Side-chain swaps in a minibinder against CcmA

The target is the cell shape determination protein CcmA from an unclassified member of the Elusimicrobiota, and the sequence used may represent one domain of it. The site is a group of strands and adjoining loops, offering both backbone for strand pairing and hydrophobic side chains.

Target sequence: MFGSAPRGDSREGMTLIGEEAFFHGTLSVKGSLRVEGTFEGDISDAVEIEVGVKGRILGNVAAETVVVAGEIVGNVVAAHALELLSGAKLVGDVRAPKLRIDEGASFDGSCAMGSGEDKPRRRRGKTDVETERPQAEPIS

Starting minibinder, 71 residues: QSIRYNDDGTLQLALPNGGYLIFDPKNYEITLPQKSGSEATLKQPEDEFKRSMERYIKAAENPEEFARFFQ

Folding the sequences together gives this model.
Amino acid sequence: MFGSAPRGDSREGMTLIGEEAFFHGTLSVKGSLRVEGTFEGDISDAVEIEVGVKGRILGNVAAETVVVAGEIVGNVVAAHALELLSGAKLVGDVRAPKLRIDEGASFDGSCAMGSGEDKPRRRRGKTDVETERPQAEPIS
Amino acid sequence: QSIRYNDDGTLQLALPNGGYLIFDPKNYEITLPQKSGSEATLKQPEDEFKRSMERYIKAAENPEEFARFFQ
Repeated sequence: MFGSAPRGDSREGMTLIGEEAFFHGTLSVKGSLRVEGTFEGDISDAVEIEVGVKGRILGNVAAETVVVAGEIVGNVVAAHALELLSGAKLVGDVRAPKLRIDEGASFDGSCAMGSGEDKPRRRRGKTDVETERPQAEPIS
Repeated sequence: QSIRYNDDGTLQLALPNGGYLIFDPKNYEITLPQKSGSEATLKQPEDEFKRSMERYIKAAENPEEFARFFQ
């Protein structure tokens, strides 16, 4: 009756950014992404982003669903839901229709649930202009 | 043969668990295909892209070091 099936033992995604790796740039995702290292920059177009307990994202994240066990510093736009698991930390602005914050998670920022049209990126300049392009097909 | 140089100027590097890491020096992009149909494309600043490409090419000669980046 208390069957727990944590989805940490994944077959749906590979660790894209390993614990010792540090990547900086703009990451465009088709499908799911799991981060267990450090990524600095923007992540877009994902269906699901999972940030492992040792994972850190510094920058903006856009996906349908975002699940955080580690840390995000920056803005998060989740078209469907954002979940902060126990021990997670999020610093920055969030826009999501559904927000779940487990006991022991930390959130420091503003949250807009529903129909906010303004982009809550008001801490810094504008660095996400290219994320507004429709996804362009790879052209060789 | 873990490294392949393509005619379009991209570089393919075989991953330890199958698949390829693809470096595109024209656009400073790294493509990381995943097993379940997921795919990620990372764009980097030029200097960081060059360091990444050099580091991963060198790491491919050392499987232990290479595994630390991708497990």

All structures and outcomes here are computed predictions rather than measurements, and real binding may differ.

In the starting complex, the binder's fifth strand runs alongside a target strand, with binder E39, T41 and K43 making backbone hydrogen bonds to target K30, S28 and T26. Binder L42 rests against a patch that includes target F23, L27 and F39, and the binder's two helices reach target E20, A21, F23 and H24. Each step is compared with the parent sequence, meaning the best design so far.

The first step, S38L/P45D, scores far below the parent sequence. Binder S38 had hydrogen-bonded to the backbone of target S32, and binder P45 had rested on target H24. The variant cannot be placed reliably. Leucine has no hydroxyl and aspartate trades a nonpolar ring for a charge, so either could be responsible.

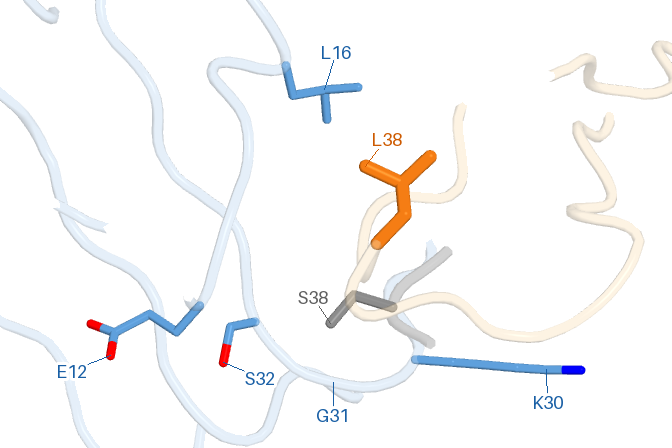
S38L overlaid on the parent's pose near target K30, G31 and S32, with the old side chain gray, the new one orange and target residues blue. In every panel, a dashed line is a polar contact in that particular model; the text counts only contacts that most of the models share.

E39S/E48L/S52N/F70I scores above the parent sequence and replaces it. Binder position 39 keeps its backbone bond to target K30, which does not require glutamate. Binder L48 gives up the hydrogen bond to target H24 but still lies against it. Binder position 52 has no consistent contact before or after, I70 now grazes target G18, and Y56 stops packing against target F23. No single swap can be credited.

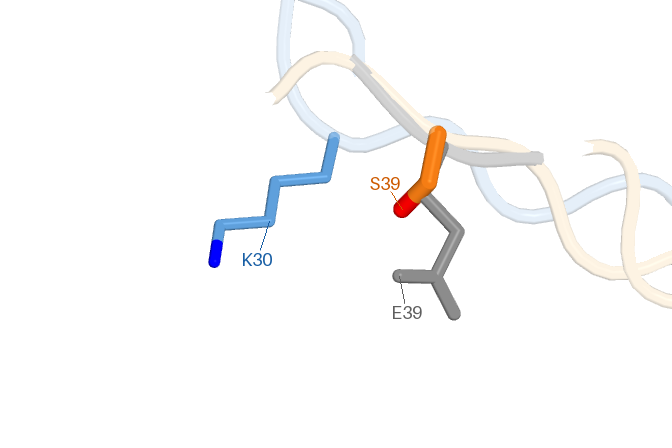
E39S beside target K30.

With L42K/F69H, the design scores far below the parent sequence. Binder L42 had been nestled against target F23 through L27 and F39, whereas binder F69 only brushed target F22. No dependable pose remains, most plausibly because lysine brings a charge into a hydrophobic patch.

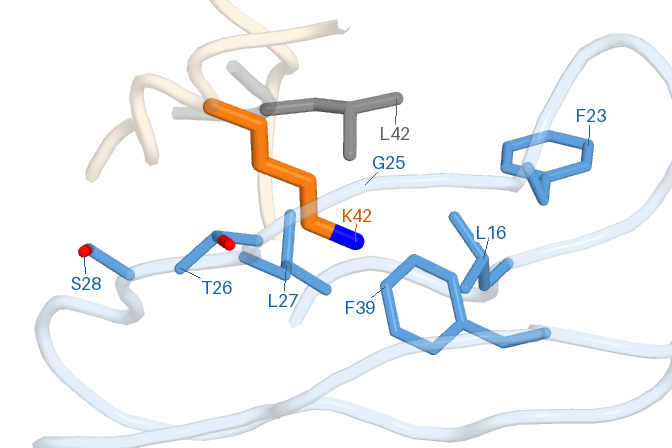
L42K overlaid on the parent's pose, among target residues including F23, L27 and F39.

F69I/I70D scores below the parent sequence. The light touches of binder 69 on target F22 and binder 70 on target G18 disappear, and the binder shifts. Such marginal contacts explain little, though the movement suggests that the binder's tail helps position it.

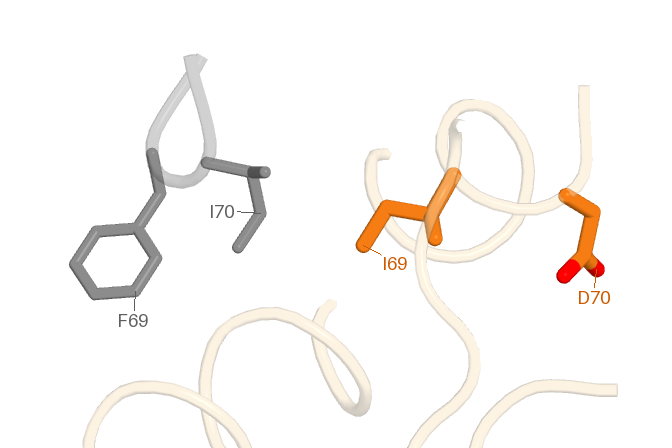
F69I/I70D with the old binder overlaid on the new pose and no target residue close enough to draw.

Next comes Y56M/I57L, which scores above the parent sequence and is carried forward. Both swaps lie in the binder's first helix. Y56 had only skimmed target F22, and neither new residue holds a target contact, but binder I70 now settles against target F23. The benefit may be indirect, through repacking within the binder.

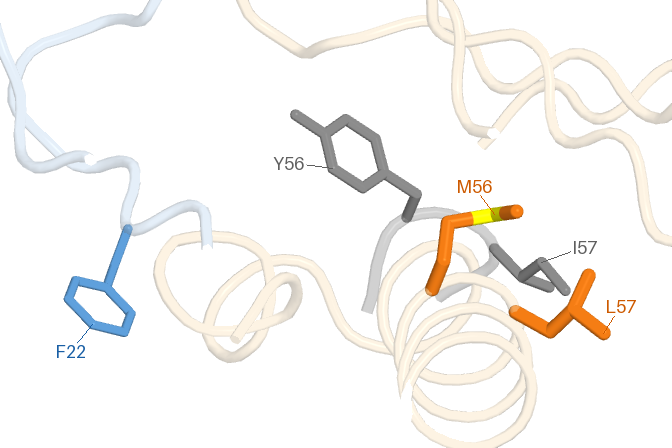
Y56M/I57L near target F22.

Q34E/S38E/P45D/A67L scores far below the new parent sequence. Binder Q34, in the fourth strand, had lain against target M14 and T15 and bonded to the M14 backbone, while binder S38 had bonded to the backbones of target G13 and S32. Binder P45 had no lasting contact, and A67 just reached target E20. The variant has no trustworthy placement. Glutamate cannot donate hydrogen bonds as glutamine and serine can, which may be part of the cost.

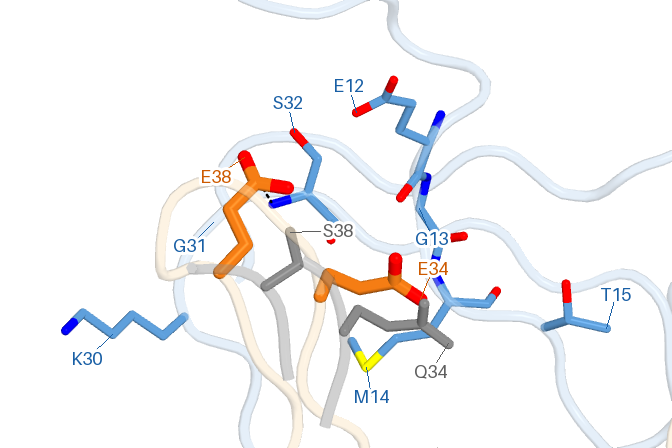
S38E and Q34E with target E12 to T15 and K30 to S32.

The combination S2R/S38A/L57I/I70F scores below the parent sequence. Alanine at binder 38 loses the serine's hydrogen bonds and only grazes target G13 and K30 to S32. Binder F70 does not keep the isoleucine's contact with target F23, and binder L32 comes off target T15. Positions 2 and 57 of the binder have no regular contact either way, so the swaps at 38 and 70 are the likelier causes.

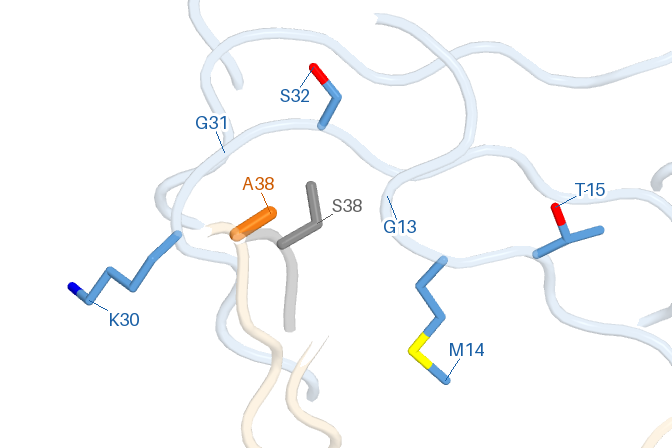
S38A with target G13 to T15 and K30 to S32.

M53K/A67L scores far below the parent sequence. Binder position 53, in the first helix, does not engage the target as either residue, and position 67, in the second, loses its faint touch on target E20. The contacts do not account for so large a drop.

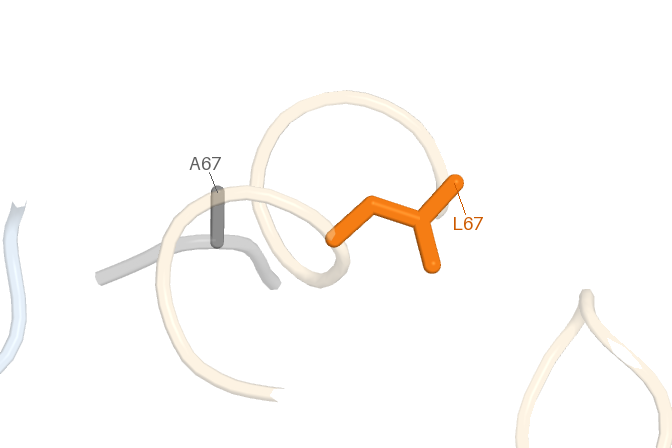
A67L with the old binder superposed on the new pose and no target residue within drawing range.

Pairing the swaps P33L/A67L gives a design that scores below the parent sequence. Neither leucine holds on to the target, and binder P33, in the fourth strand, had not done so either. The pose moves, however, and binder S38 loses its bond to target S32, A40 leaves target L27, and L42 leaves target F23. The swaps seem to disturb the fifth strand from a distance.

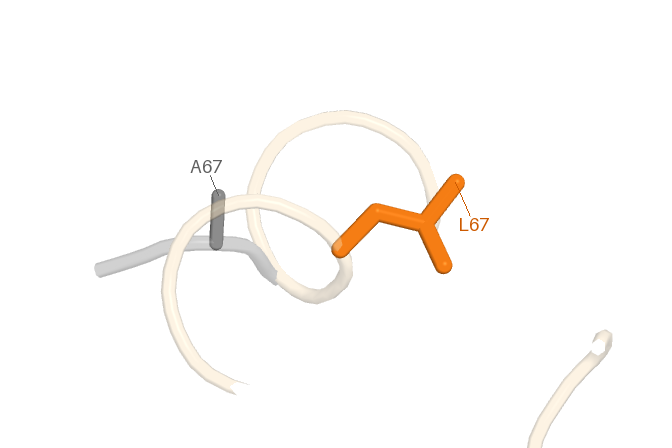
A67L, with the earlier binder laid over the new pose and no target residue near enough to show.

K43I/L48K scores far below the parent sequence. Binder K43 had paired with target T26 through the backbone, and binder L48 had covered target H24. The variant's position is now uncertain. Isoleucine could in principle make the same backbone bond, so suspicion leans toward the lysine beside target H24, although the two swaps are not separated.

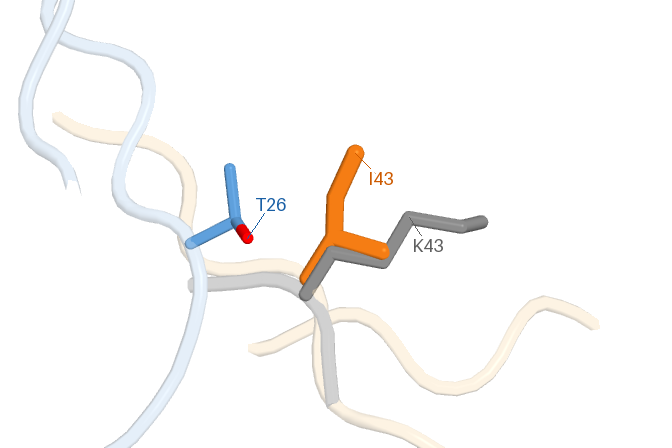
K43I overlaid on the parent's pose beside target T26.

After S38A/A67L, the design scores below the parent sequence. Binder A38 sits against target G13 and M14 without the serine's hydrogen bonds, and binder 67 again loses target E20. Binder M56 gains a contact with target F23, which apparently does not compensate.

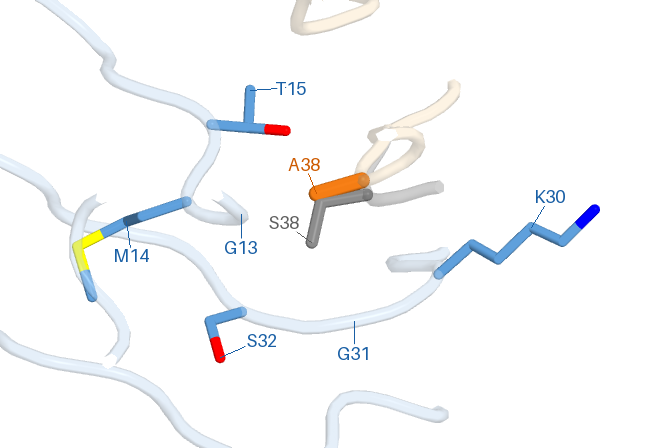
S38A among target G13, M14, T15, K30, G31 and S32.

A67V/Q71F scores far below the parent sequence. Binder 71, previously unengaged, gains backbone hydrogen bonds to target G18 and E19, while V67 lacks the alanine's slight contact with target E20. Extra hydrogen bonds evidently do not guarantee a better design. Valine is bulkier than alanine and less suited to a helix, which may matter here.

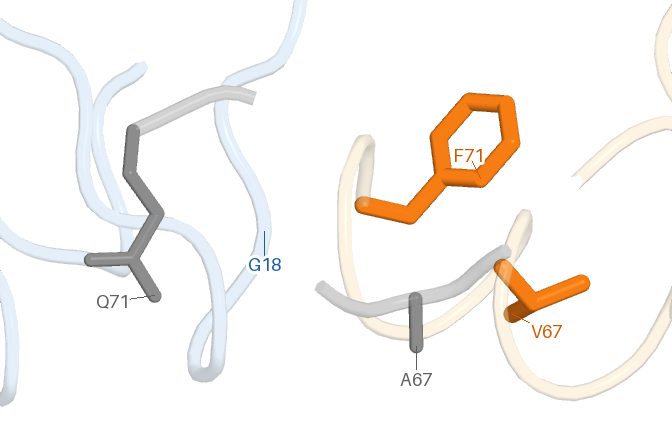
Q71F and A67V near target G18, with the old binder overlaid on the new pose.

The aromatic pair L42Y/L48F scores far below the parent sequence. Binder L42 had fitted against target F23, G25, L27 and F39, and binder L48 against target H24. With the rings in their place, no convincing complex emerges. Tyrosine is larger than leucine and carries a hydroxyl, so this result and the earlier lysine both suggest that position 42 needs a nonpolar side chain of moderate size.

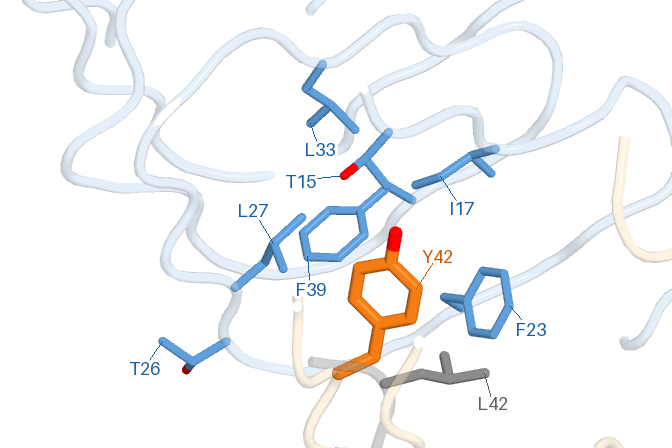
L42Y among target residues including I17, F23, L27 and F39.

Q34M/S38R/A67S/I70M scores far below the parent sequence. The swaps remove the binder side chains that bonded to the backbones of target M14, G13 and S32, and alter those beside target E20 and F23. The variant cannot be positioned with confidence. Arginine may be too large for position 38, as leucine and glutamate may have been.

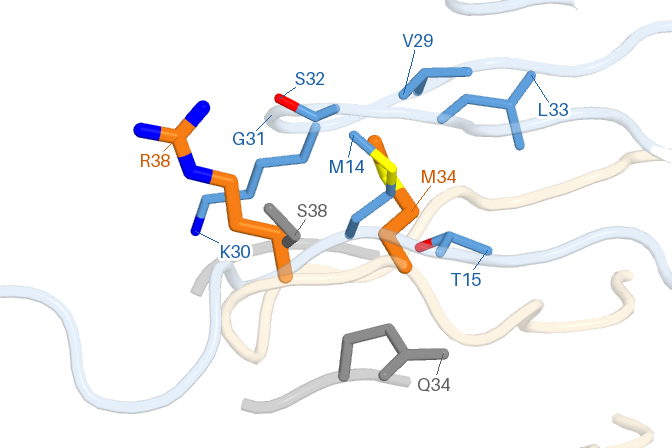
S38R and Q34M overlaid on the parent's pose, with target M14, T15 and V29 to L33.

Two loop swaps, S36N/I70E, score far below the parent sequence. Binder S36 had only brushed target G13, while binder I70 had leaned on target F23, and the variant finds no reliable pose. A carboxylate is a poor partner for a phenyl ring, which makes I70E the more obvious suspect.

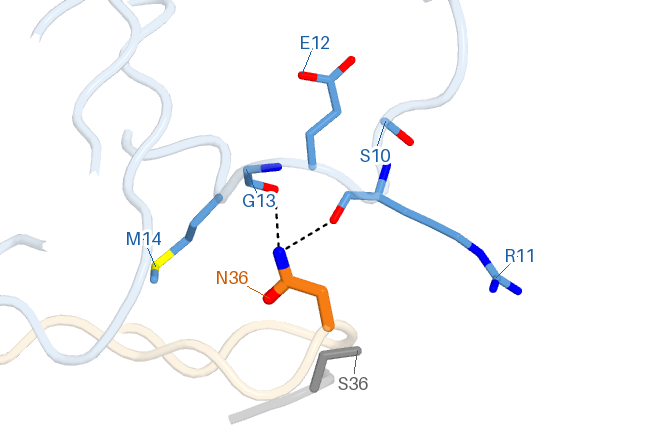
S36N beside target S10 to M14.

P33L/M53K scores far above the parent sequence and is kept. Neither position makes a lasting target contact before or after, yet the interface rearranges. Binder N52 and M56 close on target F23, and binder F69 gains a backbone bond to target G18. In exchange, binder L32 leaves target T15, A40 leaves target L27, and S38 loses its bond to target S32. Each swap had scored below the parent when paired with A67L, so either that leucine was the liability or these two work only together.

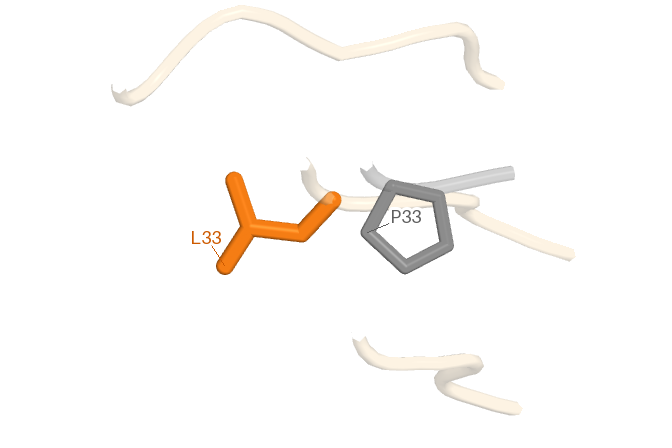
P33L, with no target residue close enough to draw.

This design is the best overall and scores far above the start. It carries P33L/E39S/E48L/S52N/M53K/Y56M/I57L/F70I, and its interface is predicted with confidence.

Final sequence: QSIRYNDDGTLQLALPNGGYLIFDPKNYEITLLQKSGSSATLKQPEDLFKRNKERMLKAAENPEEFARFIQ

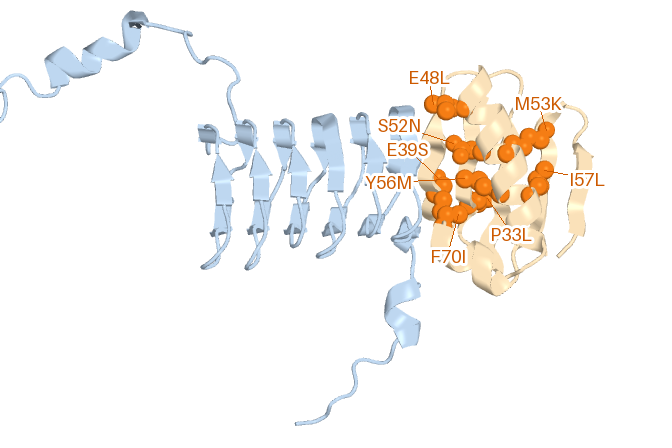
The whole final complex, with the target pale blue, the binder pale orange and side chains that differ from the start as orange spheres.

The predictions favor a binder whose positions 39, 41 and 43 pair through the backbone with target K30, S28 and T26, with leucine at 42 against target F23, G25, L27 and F39. Beside this core, binder L48 covers target H24, Q44 bonds to that histidine's backbone, and N52 and M56 lie against target F23. On one flank, the favored residues are glutamine at binder 34, bonding to the backbone of target M14, and a small serine at 38 beside target G13. On the other, binder R68 forms a salt bridge with target E20, while binder F69 and Q71 make backbone bonds to target G18 and L16.

The predictions disfavor charged or aromatic replacements for the binder's leucines at 42 and 48, replacing S38 or A67, and acidic residues at 70. Those cautions are inferences, since every swap came with others. Positions that do not touch the target also deserve attention, because the large predicted gain came from changing binder 33 and 53 together.